A histidine, able both to pack and to hydrogen-bond, lay on a strand near the C-terminus of the target, a DUF317 domain-containing protein from Halobacteria. That strand and the loops nearby formed the site for an antibody Fv. Everything said here about structures and binding came from computational prediction, not measurement.

Target: MAVHNSREEGDRVGTLPGVVPFSLEYSTRLSWELGSRSVQDEEATLLGTWTHEGRKWRVSLFAVTSETALIRVRTPVGRERFYGAIRSELDSALQELESTPLWHRLE

Starting Fv: VH: QVQLVQSGAEVKKPGASVKVSCKASGYTFTDKTIHWVRQAPGQGLEWMGYIYPLLGVEKYNEKFRGKATMTSDTSASTAYMELSSLRSDDTAVYYCARFGDGEPYLGYWGQGTTVTVSS VL: DIVMTQSPSTLSASVGDRVTITCKASQDINKYLAWYQQKPGKAPKLLISDASTLQSGVPSRFSGSGSGTEFTLTISSLQPDDFATYFCQQSYNYPATFGQGTKLEIK

The two are predicted to dock like this:
Amino acid sequence: MAVHNSREEGDRVGTLPGVVPFSLEYSTRLSWELGSRSVQDEEATLLGTWTHEGRKWRVSLFAVTSETALIRVRTPVGRERFYGAIRSELDSALQELESTPLWHRLE
Amino acid sequence: QVQLVQSGAEVKKPGASVKVSCKASGYTFTDKTIHWVRQAPGQGLEWMGYIYPLLGVEKYNEKFRGKATMTSDTSASTAYMELSSLRSDDTAVYYCARFGDGEPYLGYWGQGTTVTVSS
Amino acid sequence: DIVMTQSPSTLSASVGDRVTITCKASQDINKYLAWYQQKPGKAPKLLISDASTLQSGVPSRFSGSGSGTEFTLTISSLQPDDFATYFCQQSYNYPATFGQGTKLEIK
Repeated sequence: MAVHNSREEGDRVGTLPGVVPFSLEYSTRLSWELGSRSVQDEEATLLGTWTHEGRKWRVSLFAVTSETALIRVRTPVGRERFYGAIRSELDSALQELESTPLWHRLE
Repeated sequence: QVQLVQSGAEVKKPGASVKVSCKASGYTFTDKTIHWVRQAPGQGLEWMGYIYPLLGVEKYNEKFRGKATMTSDTSASTAYMELSSLRSDDTAVYYCARFGDGEPYLGYWGQGTTVTVSS
Repeated sequence: DIVMTQSPSTLSASVGDRVTITCKASQDINKYLAWYQQKPGKAPKLLISDASTLQSGVPSRFSGSGSGTEFTLTISSLQPDDFATYFCQQSYNYPATFGQGTKLEIK
């Protein structure tokens, strides 16, 4: 039940973990099933995967359509979280991941 | 305790190369990047880049690309920085350093290696 | 590259004085700033991380403040051990960059 109205979230549904070095103006958290299926079976193109030093957090960016994007965040205990986002925000996210200390590209 | 111990001072002629070592102990060597910082006599500090031993990946300050080469030997827990085609303005103290845990600030430093380039 | 500008370049002061060193970033770096102390012949020592967080073992007379583009390091009552050169350094984006240094001398 996504109530996304005037206030983004009191809780911030769709809010990335604070350790991730970029923010998204428009995003929504997906169920694990939808997220994992989208990267396994669909036309999602992996743009890159980055890890926090010590391999505790991992972020992957995917282009899904010309307008939509997907972000996969793997937590230190190995759980994966998926976020839908607007494709145009990926350029800034890529720049932040490449330039931010403690984040290193895996692939 | 985390320690970074560097190789000794070097005196070189212009055109030569030098390879400085940085032996790490007190932590899992592959888990952390090793950074290199230069300080010319009487001058400030310049970040040169890093090597990430786990991945064998380097990142360079563009100022030093082509001048410096950063490598590591995981079996020896040692990082290296090689300077090529030395010139007199490469005379400096070179430090290796590592981030403090969980933060992107250089909390651990080697003792420094003085490289002197003179004809 | 983010340019870090320190002032003053040299500061003369007496034991017991309150001294303030400033550091200005050429763009917003949030709180991602460190202060280092360096004594002649020695490696730099990290004093303050994240603009204001004292490192373990650093005397409480040291404090840091600021965010965005302007930052200060304050020593509330100068001691003989504090005569050294101080550097700020941003860790917002690679390449990491340092201020040019402030040499704190005995008057």

Numbering ran sequentially along each chain. At the start, heavy-chain Y50 and Y52 lay against the histidine, target H104. Heavy-chain K32 and T33 met target E53, while heavy-chain F99 and P104 joined light-chain N93 and Y94 along target S99 to L102. Each mutant was compared with the best design so far, called the working design.

Heavy-chain L55I + light-chain Y94F scored about level with the starting design. Isoleucine covered target L106 as leucine had. Phenylalanine kept target P101 but gave up the tyrosine's contacts with S99 and T100, perhaps offset by a new backbone hydrogen bond between heavy-chain D31 and target G54.

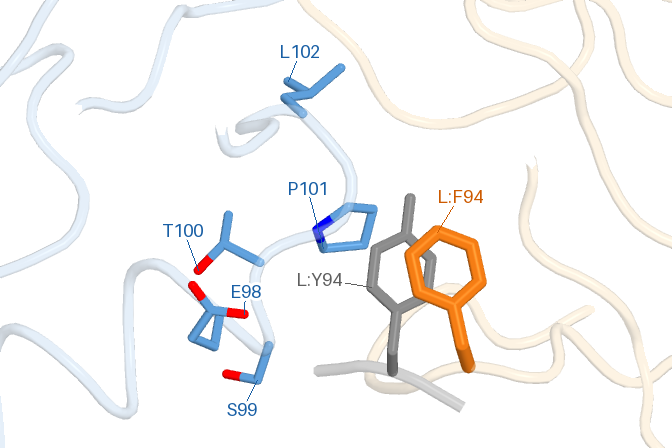
Light-chain Y94F by target S99 to P101, with the old side chain gray, the new one orange and target residues blue. Dashes in these pictures mark polar contacts in a single prediction; the description keeps to bonds found in a majority of the models.

Heavy-chain F99L + light-chain S91V + N93L + Y94W was predicted to impair binding severely. The original residues had lined target S99 to L102, with the asparagine hydrogen-bonded to S99. The mutant could not be placed reliably, so its contacts were unknown.

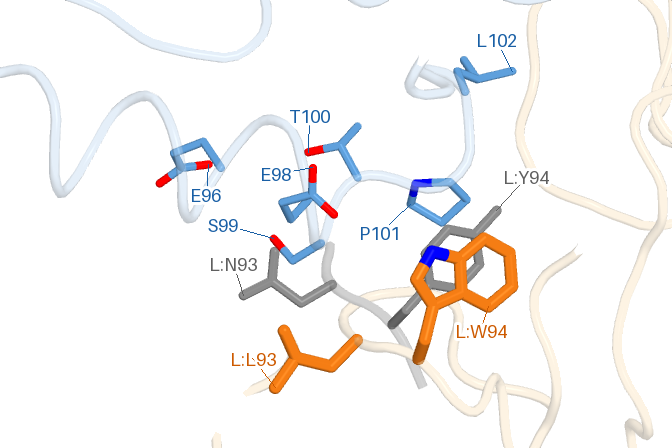
Light-chain Y94W + N93L beside target E98 to L102.

Heavy-chain F99L + E103I scored far below the working design. The phenylalanine had rested on target L102, which the glutamate only grazed. No dependable complex emerged, though losing the broad aromatic surface was a plausible cause.

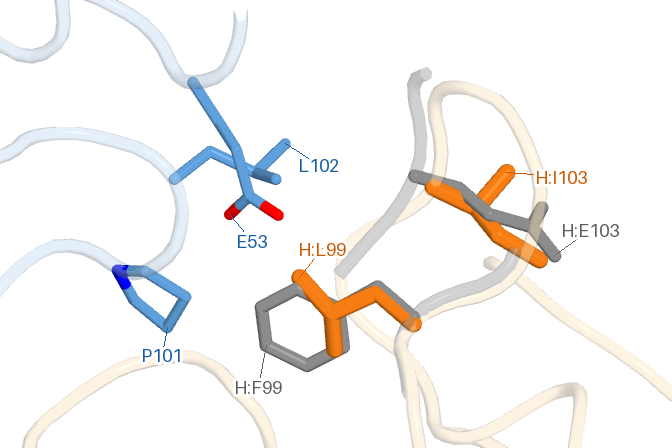
Heavy-chain F99L + E103I, overlaid on the earlier pose near target P101 and L102.

Heavy-chain K32V + Y52N + F99L + P104V was predicted to destabilize the complex greatly. These swaps altered the partners of target E53, H104, L102 and P101 all at once, leaving the binding mode uncertain.

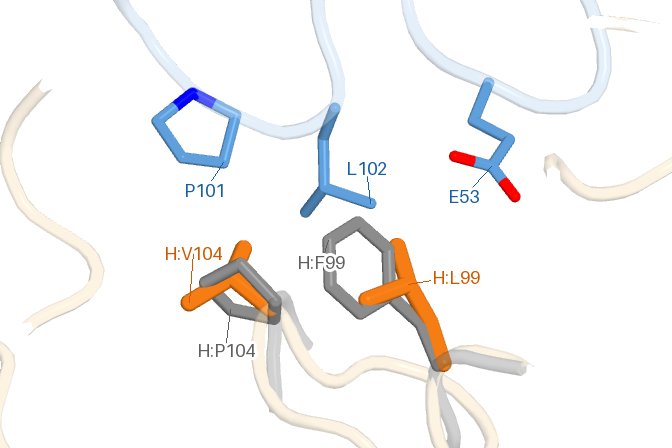
Heavy-chain P104V + F99L, superimposed on the earlier pose by target P101 and L102.

Heavy-chain L54G + F99L + P104N + light-chain Y94H was inferior by the score. Heavy-chain L54 had made no lasting contact, but the other three had covered target S99 to L102. Polar replacements may have suited that stretch poorly, although there was no trustworthy pose to check.

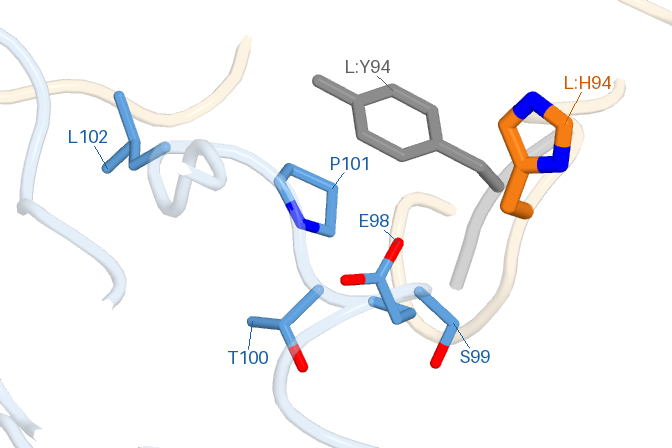
Light-chain Y94H, laid onto the earlier pose along target E98 to L102.

Light-chain S91A left predicted binding essentially unchanged. Both serine and alanine merely brushed target P101. The pose shifted, and light-chain Y94 traded its hydrogen bond with target S99 for one to the backbone of P101.

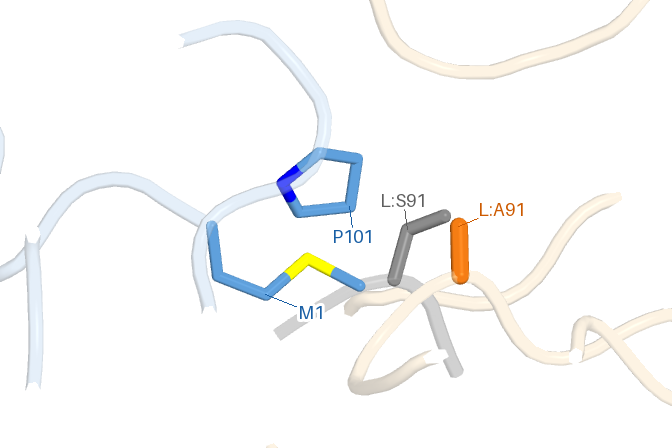
Light-chain S91A with target M1 and P101.

Light-chain S91T + Y94F also scored on a par with the working design, still the starting Fv. Threonine stayed at the fringe of target P101, and phenylalanine again kept P101 while releasing S99 and T100. The tyrosine hydroxyl thus appeared dispensable.

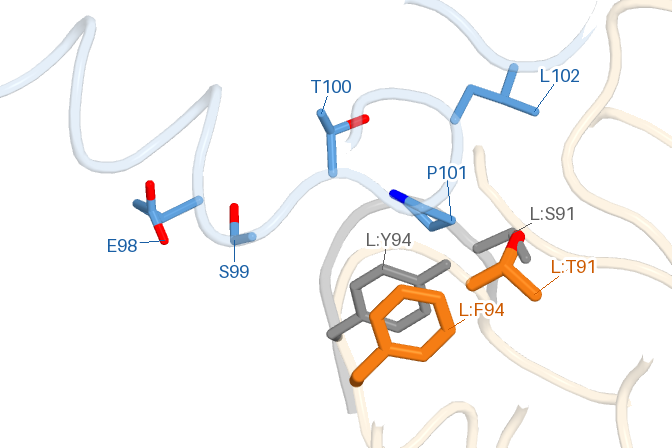
Light-chain Y94F + S91T near target S99 to P101.

Heavy-chain D31E + Y50R was predicted to diminish binding. The aspartate had hardly reached target E53, whereas the tyrosine had both packed against and hydrogen-bonded to target H104. A flexible, charged arginine may have been a poor substitute, but its placement was unresolved.

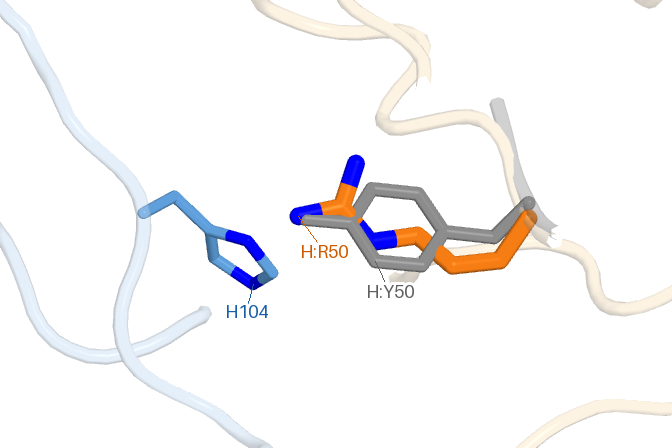
Heavy-chain Y50R, overlaid on the earlier pose at target H104.

Heavy-chain D31Y + L55F was far inferior by the score. Aromatic rings replaced smaller side chains beside target E53 and L106. Crowding was one possible reason, with no reliable pose to confirm it.

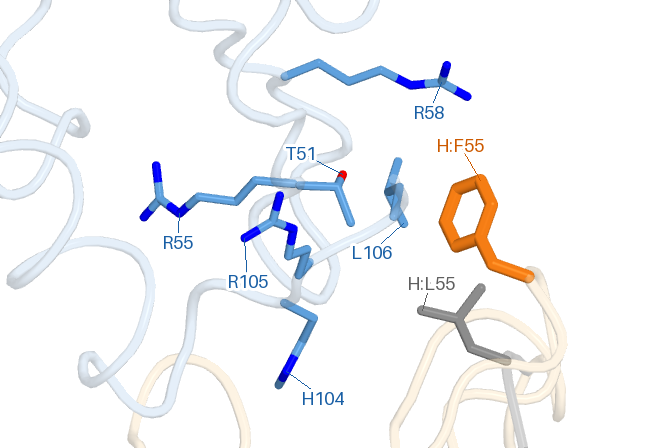
Heavy-chain L55F among target T51, R105 and L106.

Heavy-chain E103K + light-chain S91A was predicted to improve binding and became the working design. Old and new residues alike only skimmed target L102 and P101, and heavy-chain K32 drew away from target E53, so the contacts did not explain the gain. Since the alanine swap alone had been neutral, the charge reversal was the likelier source, perhaps through attraction to the site's glutamates.

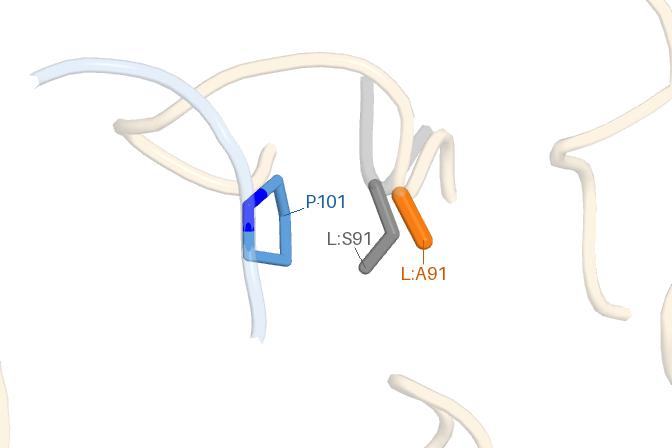
Light-chain S91A next to target P101.

Heavy-chain K32H + L55N + V57S + light-chain N93S was predicted to boost binding greatly, and all four swaps were carried forward. Histidine packed against target E53 and hydrogen-bonded to it, where lysine had scarcely touched. Heavy-chain N55 replaced nonpolar contact with hydrogen bonds to the backbone of target R105 and L106; an amide suits exposed strand backbone because it can both donate and accept. Heavy-chain position 57 stayed peripheral, and the light-chain serine gave up hydrogen bonds to target R7 and S99. The new heavy-chain bonds plausibly outweighed that loss, but no swap was tested alone.

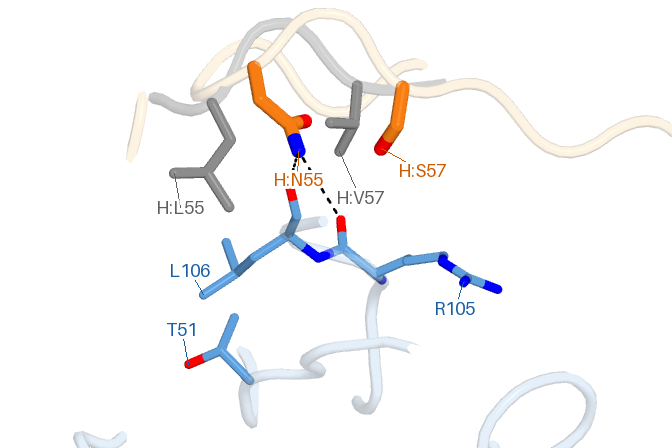
Heavy-chain L55N + V57S beside target R105 and L106.

Heavy-chain K103F scored below this new working design. The ring engaged target L102 no more than lysine had, and the pose moved, costing hydrogen bonds to target E53, E98 and L106. This fitted a preference for positive charge at the position.

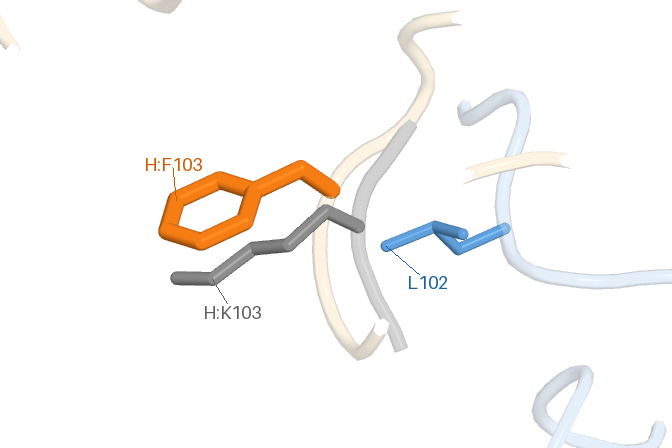
Heavy-chain K103F near target L102.

Heavy-chain T33R + F99Q + light-chain Y92D + Y94I was predicted to diminish binding sharply. The threonine had hydrogen-bonded to target E53, while the three rings had met target H4 and S99 to L102. No credible arrangement was found, and the cause could not be narrowed to one swap.

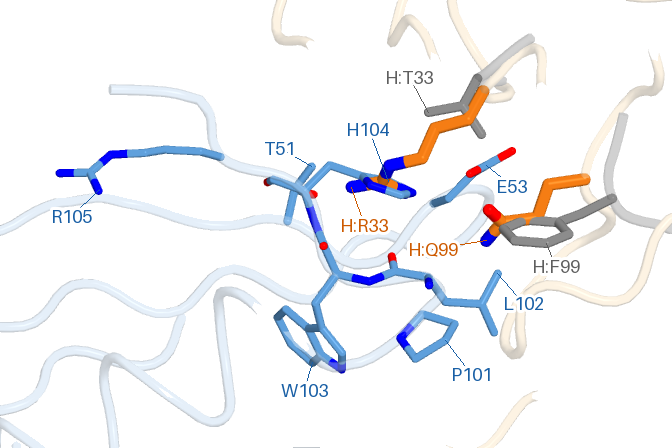
Heavy-chain T33R + F99Q, superimposed on the earlier pose by target E53, L102 and H104.

Heavy-chain N55F was predicted to destabilize the complex. Phenylalanine leaned on target L106 but could not make the asparagine's hydrogen bonds to the backbone of R105 and L106. This single swap suggested that polar pairing with the strand was worth more than covering its leucine.

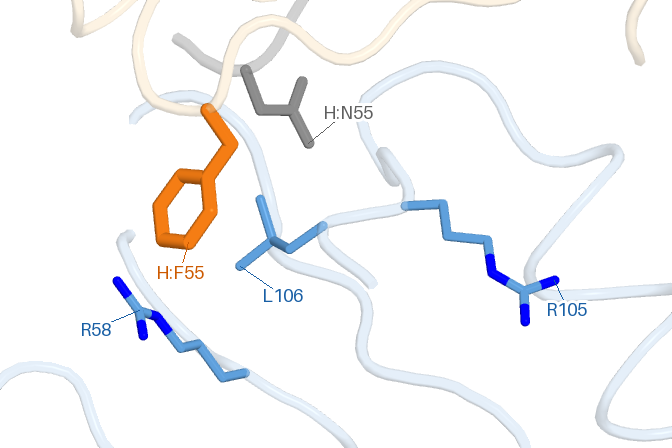
Heavy-chain N55F with target R58, R105 and L106.

Heavy-chain G102A + light-chain Y32E + Y92R + S93I was inferior to the working design by the score. Alanine gained packing against target R55, and isoleucine remained as marginal as serine. Replacing the tyrosines, however, removed their contacts with target H4, S6 and R7. Release of this N-terminal loop probably contributed, alongside heavy-chain hydrogen bonds lost elsewhere.

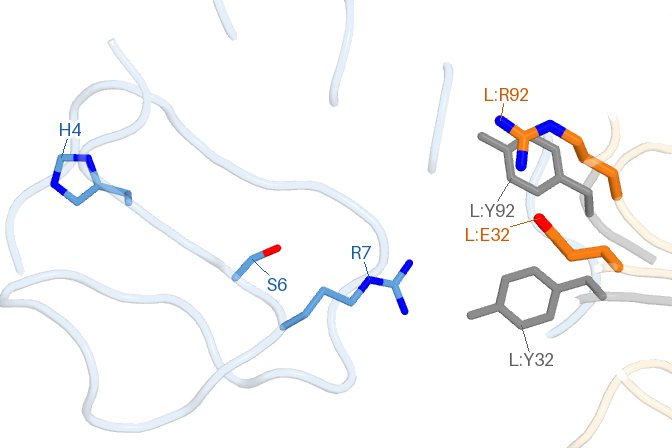
Light-chain Y92R + Y32E by target H4, S6 and R7.

Heavy-chain T33S scored above the working design and replaced it. Serine preserved both the backbone and side-chain hydrogen bonds to target E53 but shed threonine's packing against E53 and H104. Heavy-chain N55 also lost its bond to target L106. Removing a methyl group may have eased a tight fit, though the contacts alone did not account for the gain.

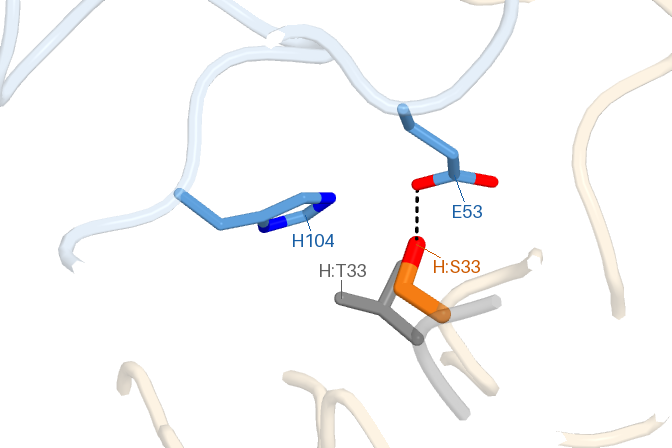
Heavy-chain T33S with target E53 and H104.

Heavy-chain Y52F + P104T + light-chain S93N + Y94G was predicted to impair binding. Both heavy-chain replacements kept their packing partners, and the phenylalanine added target E53. Neither light-chain replacement held a steady contact, so the tyrosine's hold on target S99 to P101 vanished. That loss may have encouraged the accompanying shift in pose, which broke hydrogen bonds to target E53 and H104 and a salt bridge with E98.

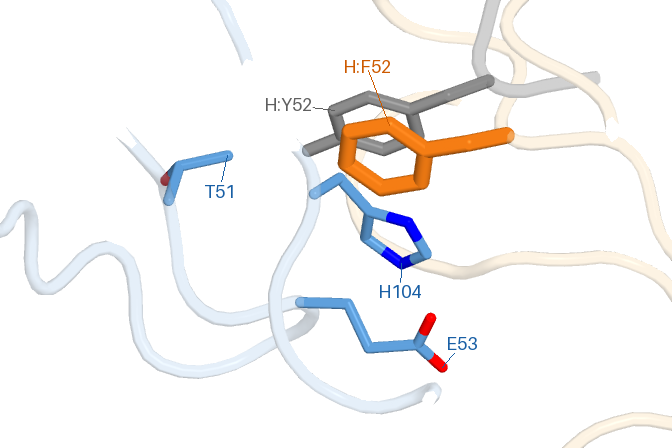
Heavy-chain Y52F among target T51, E53 and H104.

The best design overall carried heavy-chain K32H + T33S + L55N + V57S + E103K and light-chain S91A + N93S. It scored far above the start, and its interface was predicted with confidence.

Final Fv: VH: QVQLVQSGAEVKKPGASVKVSCKASGYTFTDHSIHWVRQAPGQGLEWMGYIYPLNGSEKYNEKFRGKATMTSDTSASTAYMELSSLRSDDTAVYYCARFGDGKPYLGYWGQGTTVTVSS VL: DIVMTQSPSTLSASVGDRVTITCKASQDINKYLAWYQQKPGKAPKLLISDASTLQSGVPSRFSGSGSGTEFTLTISSLQPDDFATYFCQQAYSYPATFGQGTKLEIK

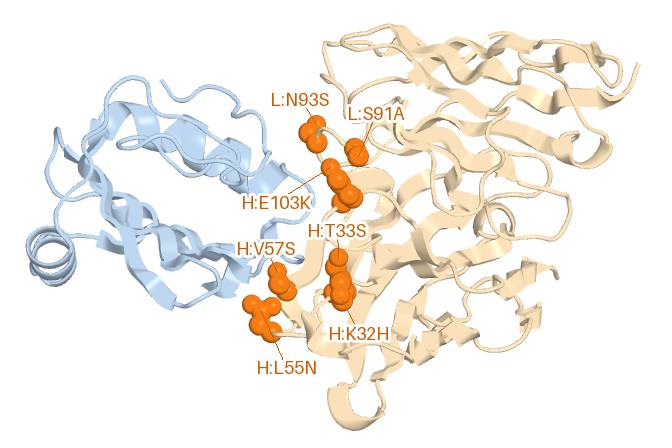
The whole final complex, with the target pale blue, the binder pale orange and side chains that differ from the start as orange spheres.

The predictions favored polar partners for the target's glutamates and strand backbone. Heavy-chain H32 and a small hydroxyl residue, S33, hydrogen-bonded to target E53, heavy-chain N55 offered its amide to the backbone of target R105, and heavy-chain K59 paired with target E98. At the rim, lysine was preferred at heavy-chain position 103.

Rings supplied most of the packing. Heavy-chain Y50 and Y52 met target H104, heavy-chain F99 and P104 covered target L102 and P101, and light-chain Y32 and Y92 held the target's N-terminal loop, where light-chain K31 paired with target E8. Light-chain position 94 accepted tyrosine or phenylalanine against target P101.

The predictions disfavored phenylalanine at heavy-chain positions 55 and 103. Every mutant that replaced heavy-chain Y50, Y52, F99 or P104, or light-chain Y32 or Y92, also scored lower. Those swaps always came with others, so keeping these residues was the safer course without any one of them being proven essential.